Interviewer: The target is 8-oxo-dGTP diphosphatase from Vibrionaceae: MTIAKPHVIVVAGVIEKQGYYFIAQRFDDASQGGLWEFPGGKVEQGETPIQALERELSEELSITTTTGMWLADSVFDYGDKVVELKGYLSHWRQGDIMLNSHQKIAWVSLRQLADYQFCAADYPIIAALQQYIASRDSDIS

The starting nanobody, numbered sequentially along its chain, is: EVQLVESGGGVVQPGGSLRLSCVASRIDVSIDTIAWYRQTPGNQRDWLATIYNVGITDYADSVKGRFTVSRDNAKNTVYLQMNSLRPEDTALYYCRDVNGNYWGQGTLVTVSS

The two are predicted to dock like this:
């Protein structure tokens, strides 16, 4: 790649606990600074998306996770790069959540997601999560 | 300014119990994430327990089953109930506002016979 706009594959984990979803706020001075996201990061050479997600959550939050179902892919052109964000459900197994790469964290209900400003690439993941939960709850009845 | 004030430390025998308090001002513990840590001289602070903004709790393996974090929103206070105390629990105990990165000044717990 000499002059072409970078295209990056990114993974994100939707961590659920007791009906709440984990979100984290990017540092103000970072790319997309001050916006909220589902945590994750770039897929590196030689990794599957699942391997990358579990590694990124370990690095960013100091926790061990396992990866559940795929929710959605989101492709967004930020101007300086194109991001393909692959969103998965993620299951927190061990560890203390540490803010190694984010300035704030919160657990939020599905409805409360609308109260936060997210990175643009995260919105299709939010929509997919909402659809998944709505379908799951309908199947219970 | 944000202040966190720990209290309830003291000297206790092995097997005993103490309840630590973390009284907050200028933040609302009912919507914030508060964590407890401890430190011995010459060592880094060790994480013990966290109570998250929605009331979810989590514990370090070393204290799980012995320590319980809780909060009283009316008093803007977070508690750490410590049971079955051991000599290795002797330390300076701190509470922390995780998102604001504010720390209290600590309360000393000494477990000795």
């Amino acid at each position: 790649m000499t002059i072409a706009k970078p295209h990056v594959i990114v993974v994100a984990g939707v961590i659920e606990k007791q009906g709440y979803y984990f979100i984290a706020q990017r540092f103000d001075d970072a790319s997309q600074g001050g916006l909220w996201e589902f945590p994750g990061g770039k897929v590196e050479q030689g990794e599957t998306p699942i391997q990358a997600l579990e590694r990124e959550l370990s690095e960013e939050l100091s926790i061990t996770t396992t990866t559940g179902m795929w929710l959605a892919d989101s492709v967004f052109d930020y101007g300086d790069k194109v991001v393909e964000l692959k969103g998965y459900l993620s299951h927190w197994r061990q560890g203390d959540i540490m803010l190694n790469s984010h300035q704030k964290i919160a657990w939020v209900s599905l409805r409360q997601l609308a109260d936060y400003q997210f990175c643009a690439a995260d919105y299709p993941i939010i929509a997919a999560l909402q659809q998944y939960i709505a379908s799951r709850d309908s199947d219970i009845s | 300014e944000v202040q966190l004030v720990e209290s309830g430390g003291g000297v206790v025998q092995p097997g005993g119990s103490l309840r630590l308090s973390c009284v907050a001002s200028r933040i609302d513990v009912s919507i914030d994430t508060i964590a407890w840590y401890r430190q011995t001289p010459g060592n880094q602070r060790d994480w013990l327990a966290t109570i998250y903004n929605v009331g979810i709790t989590d514990y370090a393996d070393s204290v799980k089953g012995r320590f319980t974090v809780s909060r009283d929103n009316a008093k803007n206070t977070v508690y750490l109930q410590m049971n079955s105390l051991r000599p290795e629990d002797t330390a300076l105990y701190y509470c922390r506002d995780v998102n604001g990165n504010y720390w209290g000044q600590g309360t000393l717990v000494t477990v000795s016979s």

Designer: All structures and binding outcomes here are computed predictions, not measurements.

Interviewer: Is Y52P likely to reinforce the interaction with the target?

Designer: No, it likely undermines it severely. The binder's Tyr52, in CDR2, rests against target Trp92, Ile97, Ile105 and Trp107. With proline, no reliable pose emerges, plausibly because this hydrophobic patch loses the ring covering it.

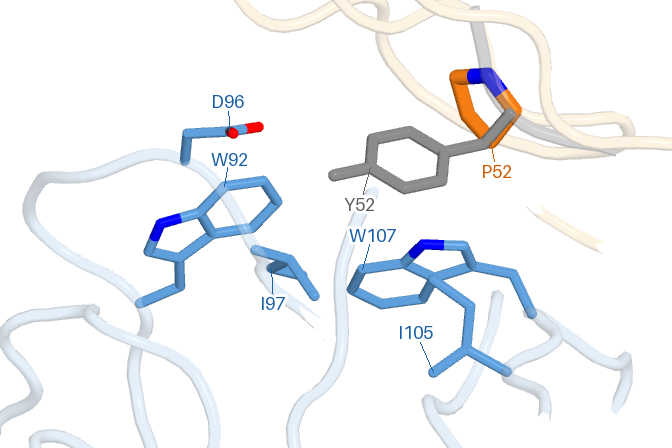
Y52P overlaid on the earlier pose, with the old side chain gray, the new one orange, and target Trp92, Ile97, Ile105 and Trp107 blue. Dashes in these pictures mark polar contacts in a single prediction; the description keeps to bonds found in a majority of the models.

Interviewer: Can I order N53Y without worrying about losing binding?

Designer: No, predicted binding drops sharply. The binder's Asn53, in CDR2, touches target Ala106 and hydrogen-bonds to the backbone of target Trp107. A bulky tyrosine probably cannot reproduce that bond, and the binder's placement becomes uncertain.

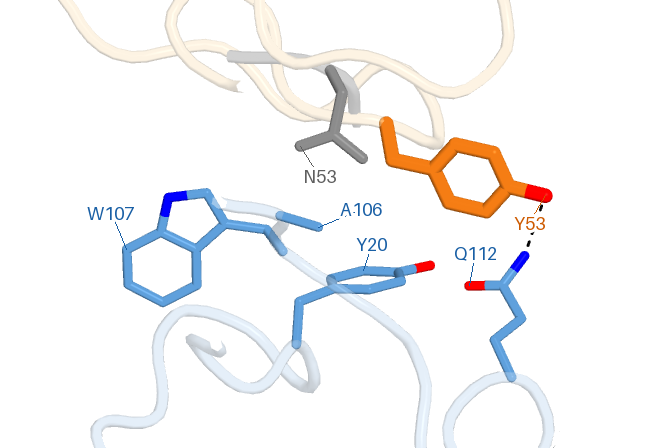
N53Y beside target Tyr20, Ala106 and Trp107.

Interviewer: Does the I56D design bind less well than the best design so far?

Designer: Yes, it is predicted to bind far less well. The binder's Ile56, also in CDR2, nestles against target Lys17, Tyr20 and Trp107. Aspartate gives no dependable pose, perhaps because burying a charge against two rings is costly, even near a lysine.

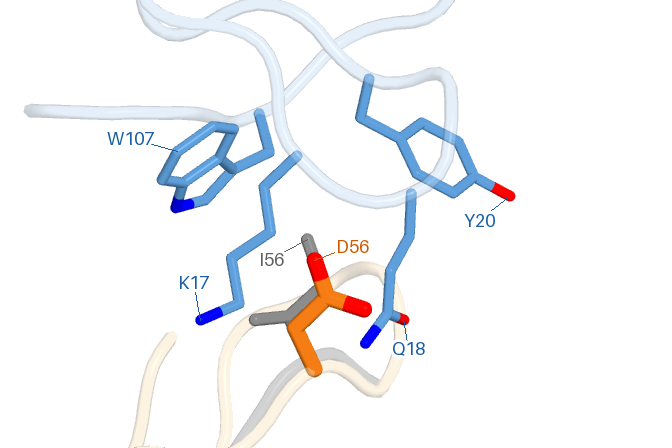
I56D overlaid on the earlier pose, with target Lys17, Tyr20 and Trp107.

Interviewer: What's Y52L likely to do to binding?

Designer: Likely diminish it greatly. Leucine is hydrophobic, yet the design finds no convincing fit. The target patch between Trp92 and Trp107 seems to need tyrosine's reach or flat face too.

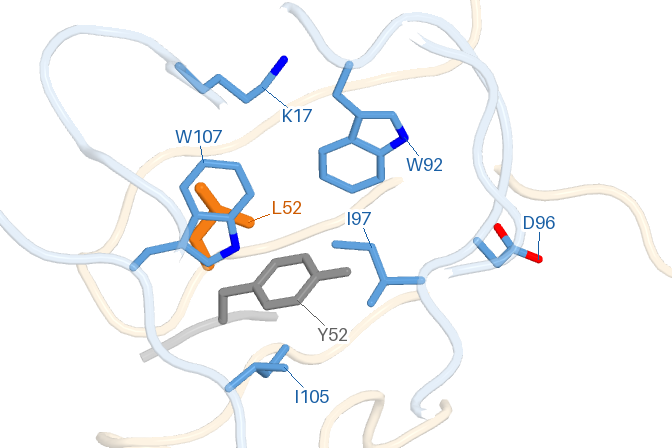
Y52L among target Trp92, Ile97, Ile105 and Trp107.

Interviewer: What would you expect V54L to do to binding strength?

Designer: Probably weaken it substantially. The binder's Val54, in CDR2, lies against target Tyr20 and Trp107. Leucine leaves the complex poorly defined, suggesting that a longer, differently branched chain fits badly against those rings.

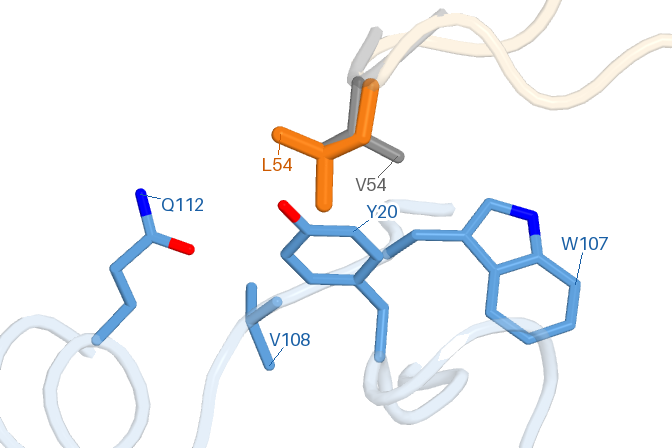
V54L near target Tyr20 and Trp107.

Interviewer: Does D58W make this a better or a worse binder?

Designer: A better one, by prediction. The binder's Asp58, in CDR2, contacts only target Trp92. Tryptophan keeps that contact, reaches target Lys17 and Arg93, and hydrogen-bonds to the backbone of target Gly95. Binder Thr50 also gains a hydrogen bond to target Asp96. The broad indole probably helps by offering both a surface for long side chains and a hydrogen-bond donor. D58W is carried forward.

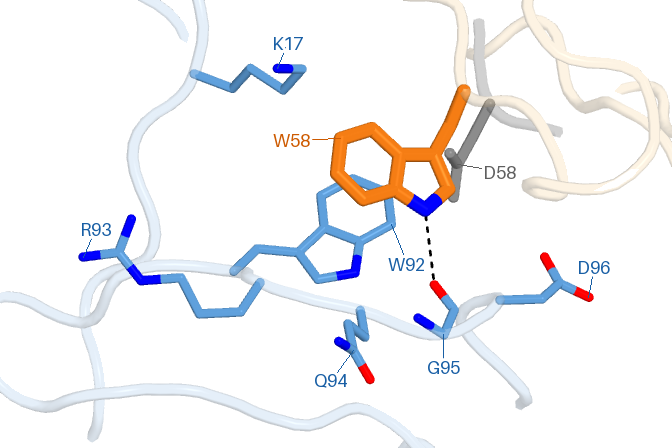
D58W with target Lys17, Trp92, Arg93 and Gly95.

Interviewer: Is the interaction likely to be reinforced by adding G55D?

Designer: Yes, likely reinforced. The binder's Gly55, in CDR2, has no lasting contact, and aspartate only grazes target Gln18. Binder Asn53 regains its packing against target Ala106, which is missing in the D58W design. The effect may be indirect, through loop shape, but the contacts don't settle it. G55D stays in.

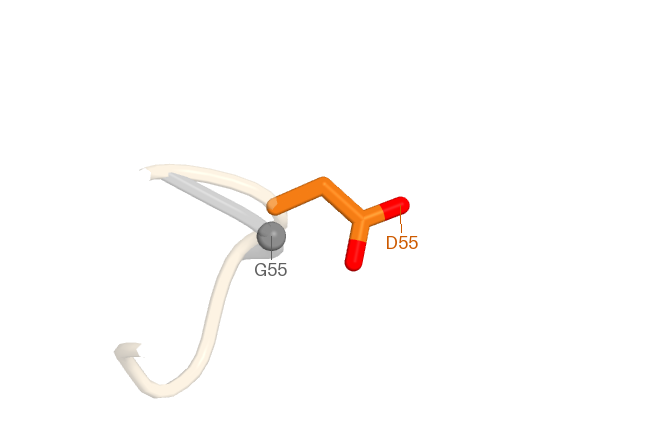
G55D, with no target residue close enough to be drawn.

Interviewer: Can I add T33I without losing binding?

Designer: Yes, predicted binding improves. The binder's Thr33, in CDR1, makes no consistent contact, whereas isoleucine meets target Ile105, plausibly extending the hydrophobic interface. The best design so far is now T33I+G55D+D58W.

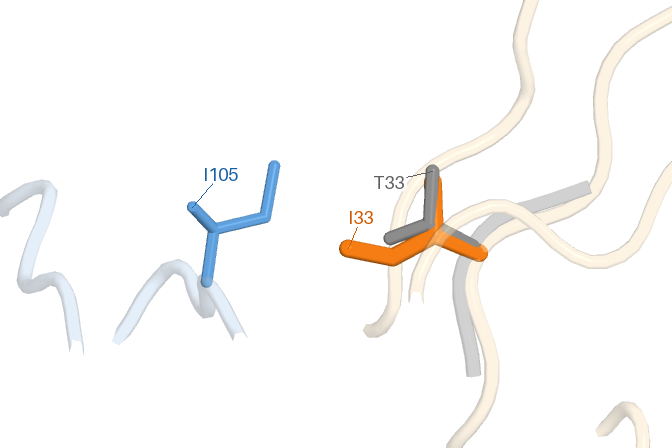
T33I beside target Ile105.

Interviewer: With I56R added, does that design bind less well?

Designer: Yes, much less well in the prediction. Isoleucine's fit against target Lys17, Tyr20 and Trp107 gives way to an unresolved pose. Arginine may be too long, and would bring positive charge near the lysine.

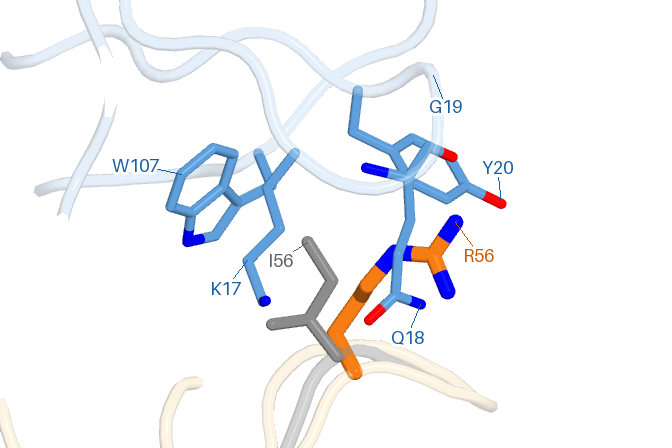
I56R overlaid on the earlier pose, with target Lys17, Gln18, Tyr20 and Trp107.

Interviewer: What's Y52V likely to do to binding?

Designer: Likely diminish it greatly. In the best design so far, Tyr52 spans target Trp92, Ile97 and Trp107, but valine reaches only Trp107. The binder shifts, its Val54 and Ile56 lose target Trp107, and its Asn53 loses target Ala106. New contacts with target Asp96 and Gln18 apparently cannot compensate.

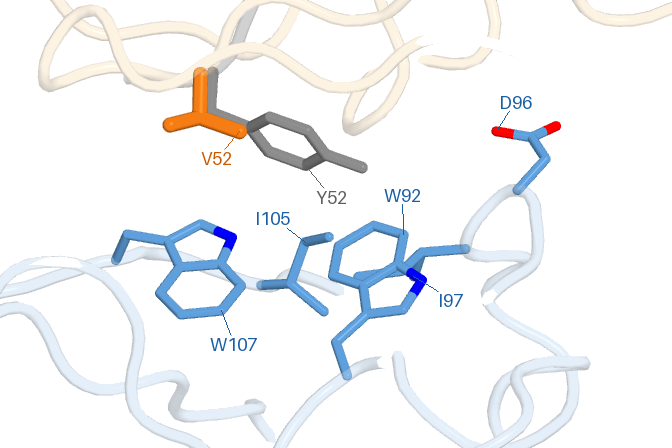
Y52V among target Trp92, Ile97 and Trp107.

Interviewer: What would you expect from Y52Q?

Designer: Probably weaker binding. Glutamine touches and hydrogen-bonds to target Trp107 but gives up target Trp92 and Ile97. Binder Thr50 gains a hydrogen bond to target Asp96, and binder Ile56 reaches target Gln18. These additions may cushion the loss of the ring without making up for it.

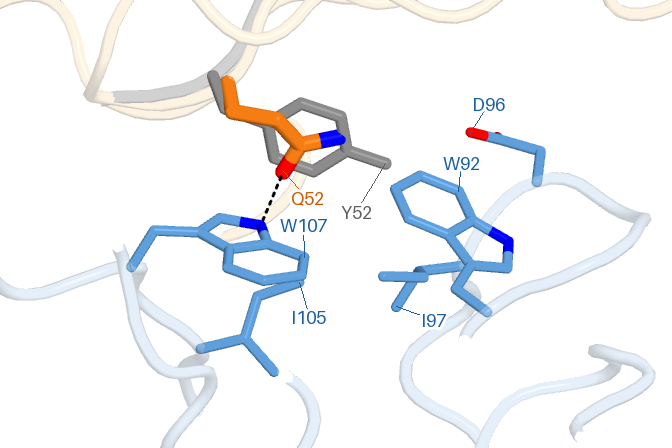
Y52Q with target Trp92, Asp96, Ile97 and Trp107.

Interviewer: Does I56G make a better or a worse binder?

Designer: A far worse one, as modelled. Glycine has no side chain to set against target Lys17, Tyr20 and Trp107, and merely brushes Gln18. The pose moves, binder Tyr52 loses target Ile97, and binder Trp58 loses its bond to target Gly95. Isoleucine therefore seems to help seat its neighbors.

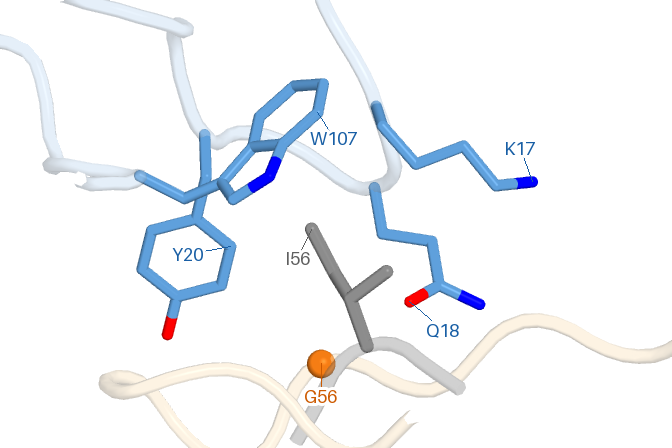
I56G near target Lys17, Gln18, Tyr20 and Trp107.

Interviewer: Is I56F likely to reinforce the interaction?

Designer: No, it likely undermines it badly. Phenylalanine keeps all of isoleucine's partners and adds target Gln18, so the contacts alone don't explain the result. A rigid ring may fit this space less comfortably.

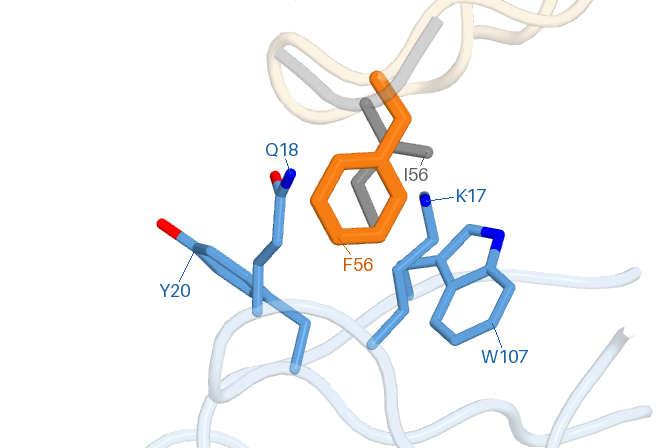
I56F against target Lys17, Gln18, Tyr20 and Trp107.

Interviewer: Can I order N53F without worrying about binding?

Designer: No, binding likely drops steeply. The binder's Asn53 now lies against target Ala106 and Trp107 while bonding to the latter's backbone. Phenylalanine's side chain cannot make that bond, which may be why no trustworthy pose appears.

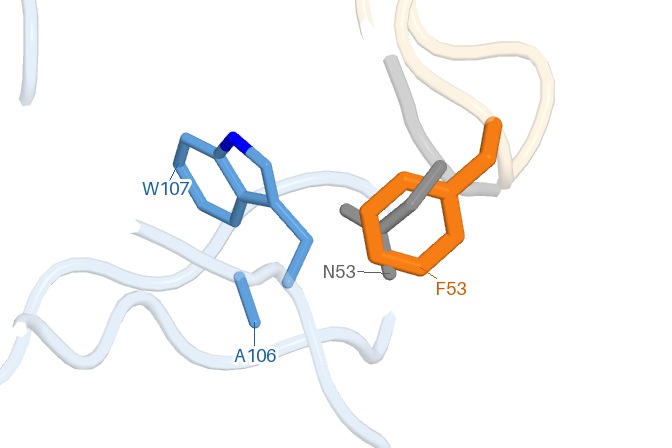
N53F beside target Ala106 and Trp107.

Interviewer: Does the N53S design bind less well than the best design so far?

Designer: Yes, it is expected to bind far less well. Serine is polar but seemingly too short, and holds no stable contact. Binder Tyr52 also loses target Ile97 and binder Val54 loses target Trp107, although binder Tyr37 gains a hydrogen bond to target Asp96.

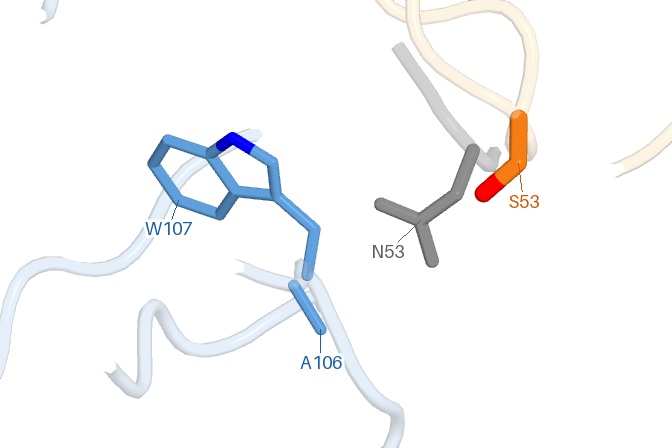
N53S with target Ala106 and Trp107.

Interviewer: What's N99I likely to do to binding?

Designer: Likely diminish it sharply. The binder's Asn99, in CDR3, leans on target Lys104 and hydrogen-bonds to the backbone of target Ile105. With isoleucine the binder cannot be placed reliably, suggesting that this stretch of strand needs a polar partner.

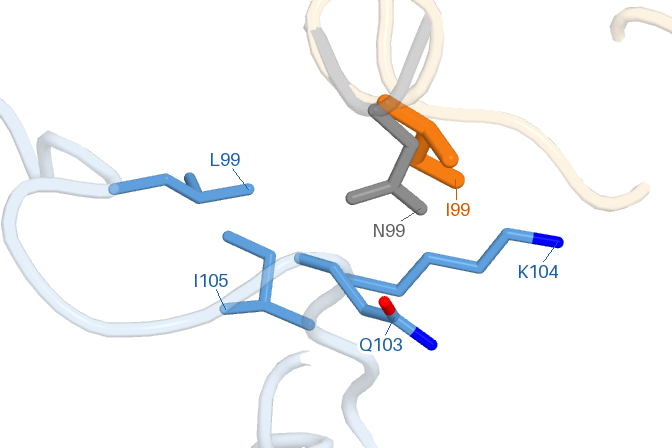
N99I overlaid on the earlier pose, with target Leu99, Gln103, Lys104 and Ile105.

Interviewer: What would you expect I33F to do to binding strength?

Designer: Probably weaken it a great deal. Phenylalanine still touches target Ile105, and contacts appear elsewhere with target Gly95, Asp96 and Met98. However, binder Asn53 loses its packing against target Ala106, as does binder Val54 against target Trp107. The larger side chain may disturb how CDR2 sits, so isoleucine stays.

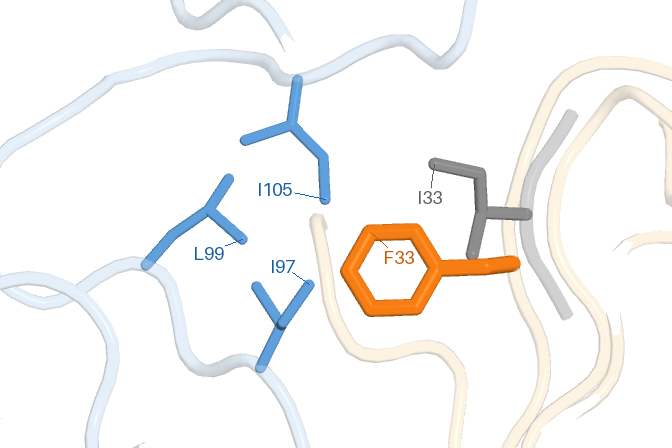
I33F near target Ile97, Leu99 and Ile105.

Interviewer: Which design is best overall?

Designer: T33I+G55D+D58W, which is predicted to bind far better than the start and has a confidently modelled interface. Its sequence is: EVQLVESGGGVVQPGGSLRLSCVASRIDVSIDIIAWYRQTPGNQRDWLATIYNVDITWYADSVKGRFTVSRDNAKNTVYLQMNSLRPEDTALYYCRDVNGNYWGQGTLVTVSS

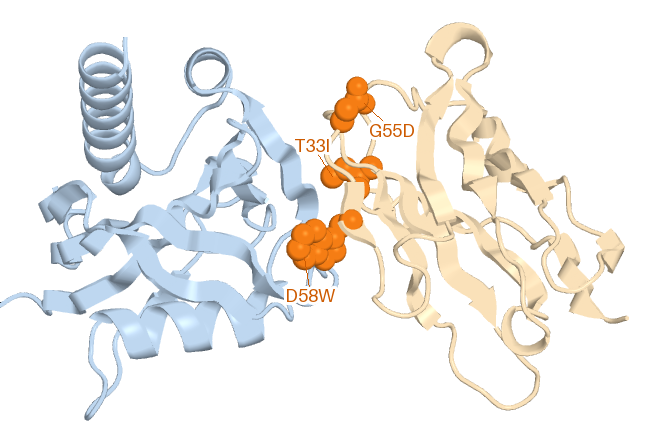
The whole final complex, with the target pale blue, the binder pale orange and the side chains of T33I+G55D+D58W as orange spheres.

Interviewer: What does this target want from a binder?

Designer: The predictions favor closely fitted hydrophobic side chains, mostly from CDR2, over the target's Tyr20, Trp92, Ile97 and Trp107. On the binder, that means tyrosine's ring at 52, compact branched residues in Val54 and Ile56, and a broad tryptophan at 58 that also bonds to the target's backbone. They favor keeping binder Asn53 and Asn99 for their hydrogen bonds to the backbone of target Trp107 and Ile105. At the binder's edge, they prefer isoleucine at 33 and, for less clear reasons, aspartate at 55.

They disfavor charge at binder position 56, smaller residues at 52, 53 or 56, hydrophobic replacements for either asparagine, leucine at 54, and phenylalanine at 33 or 56. Shape appears to matter as much as hydrophobicity, since a design can gain contacts and still lose predicted binding.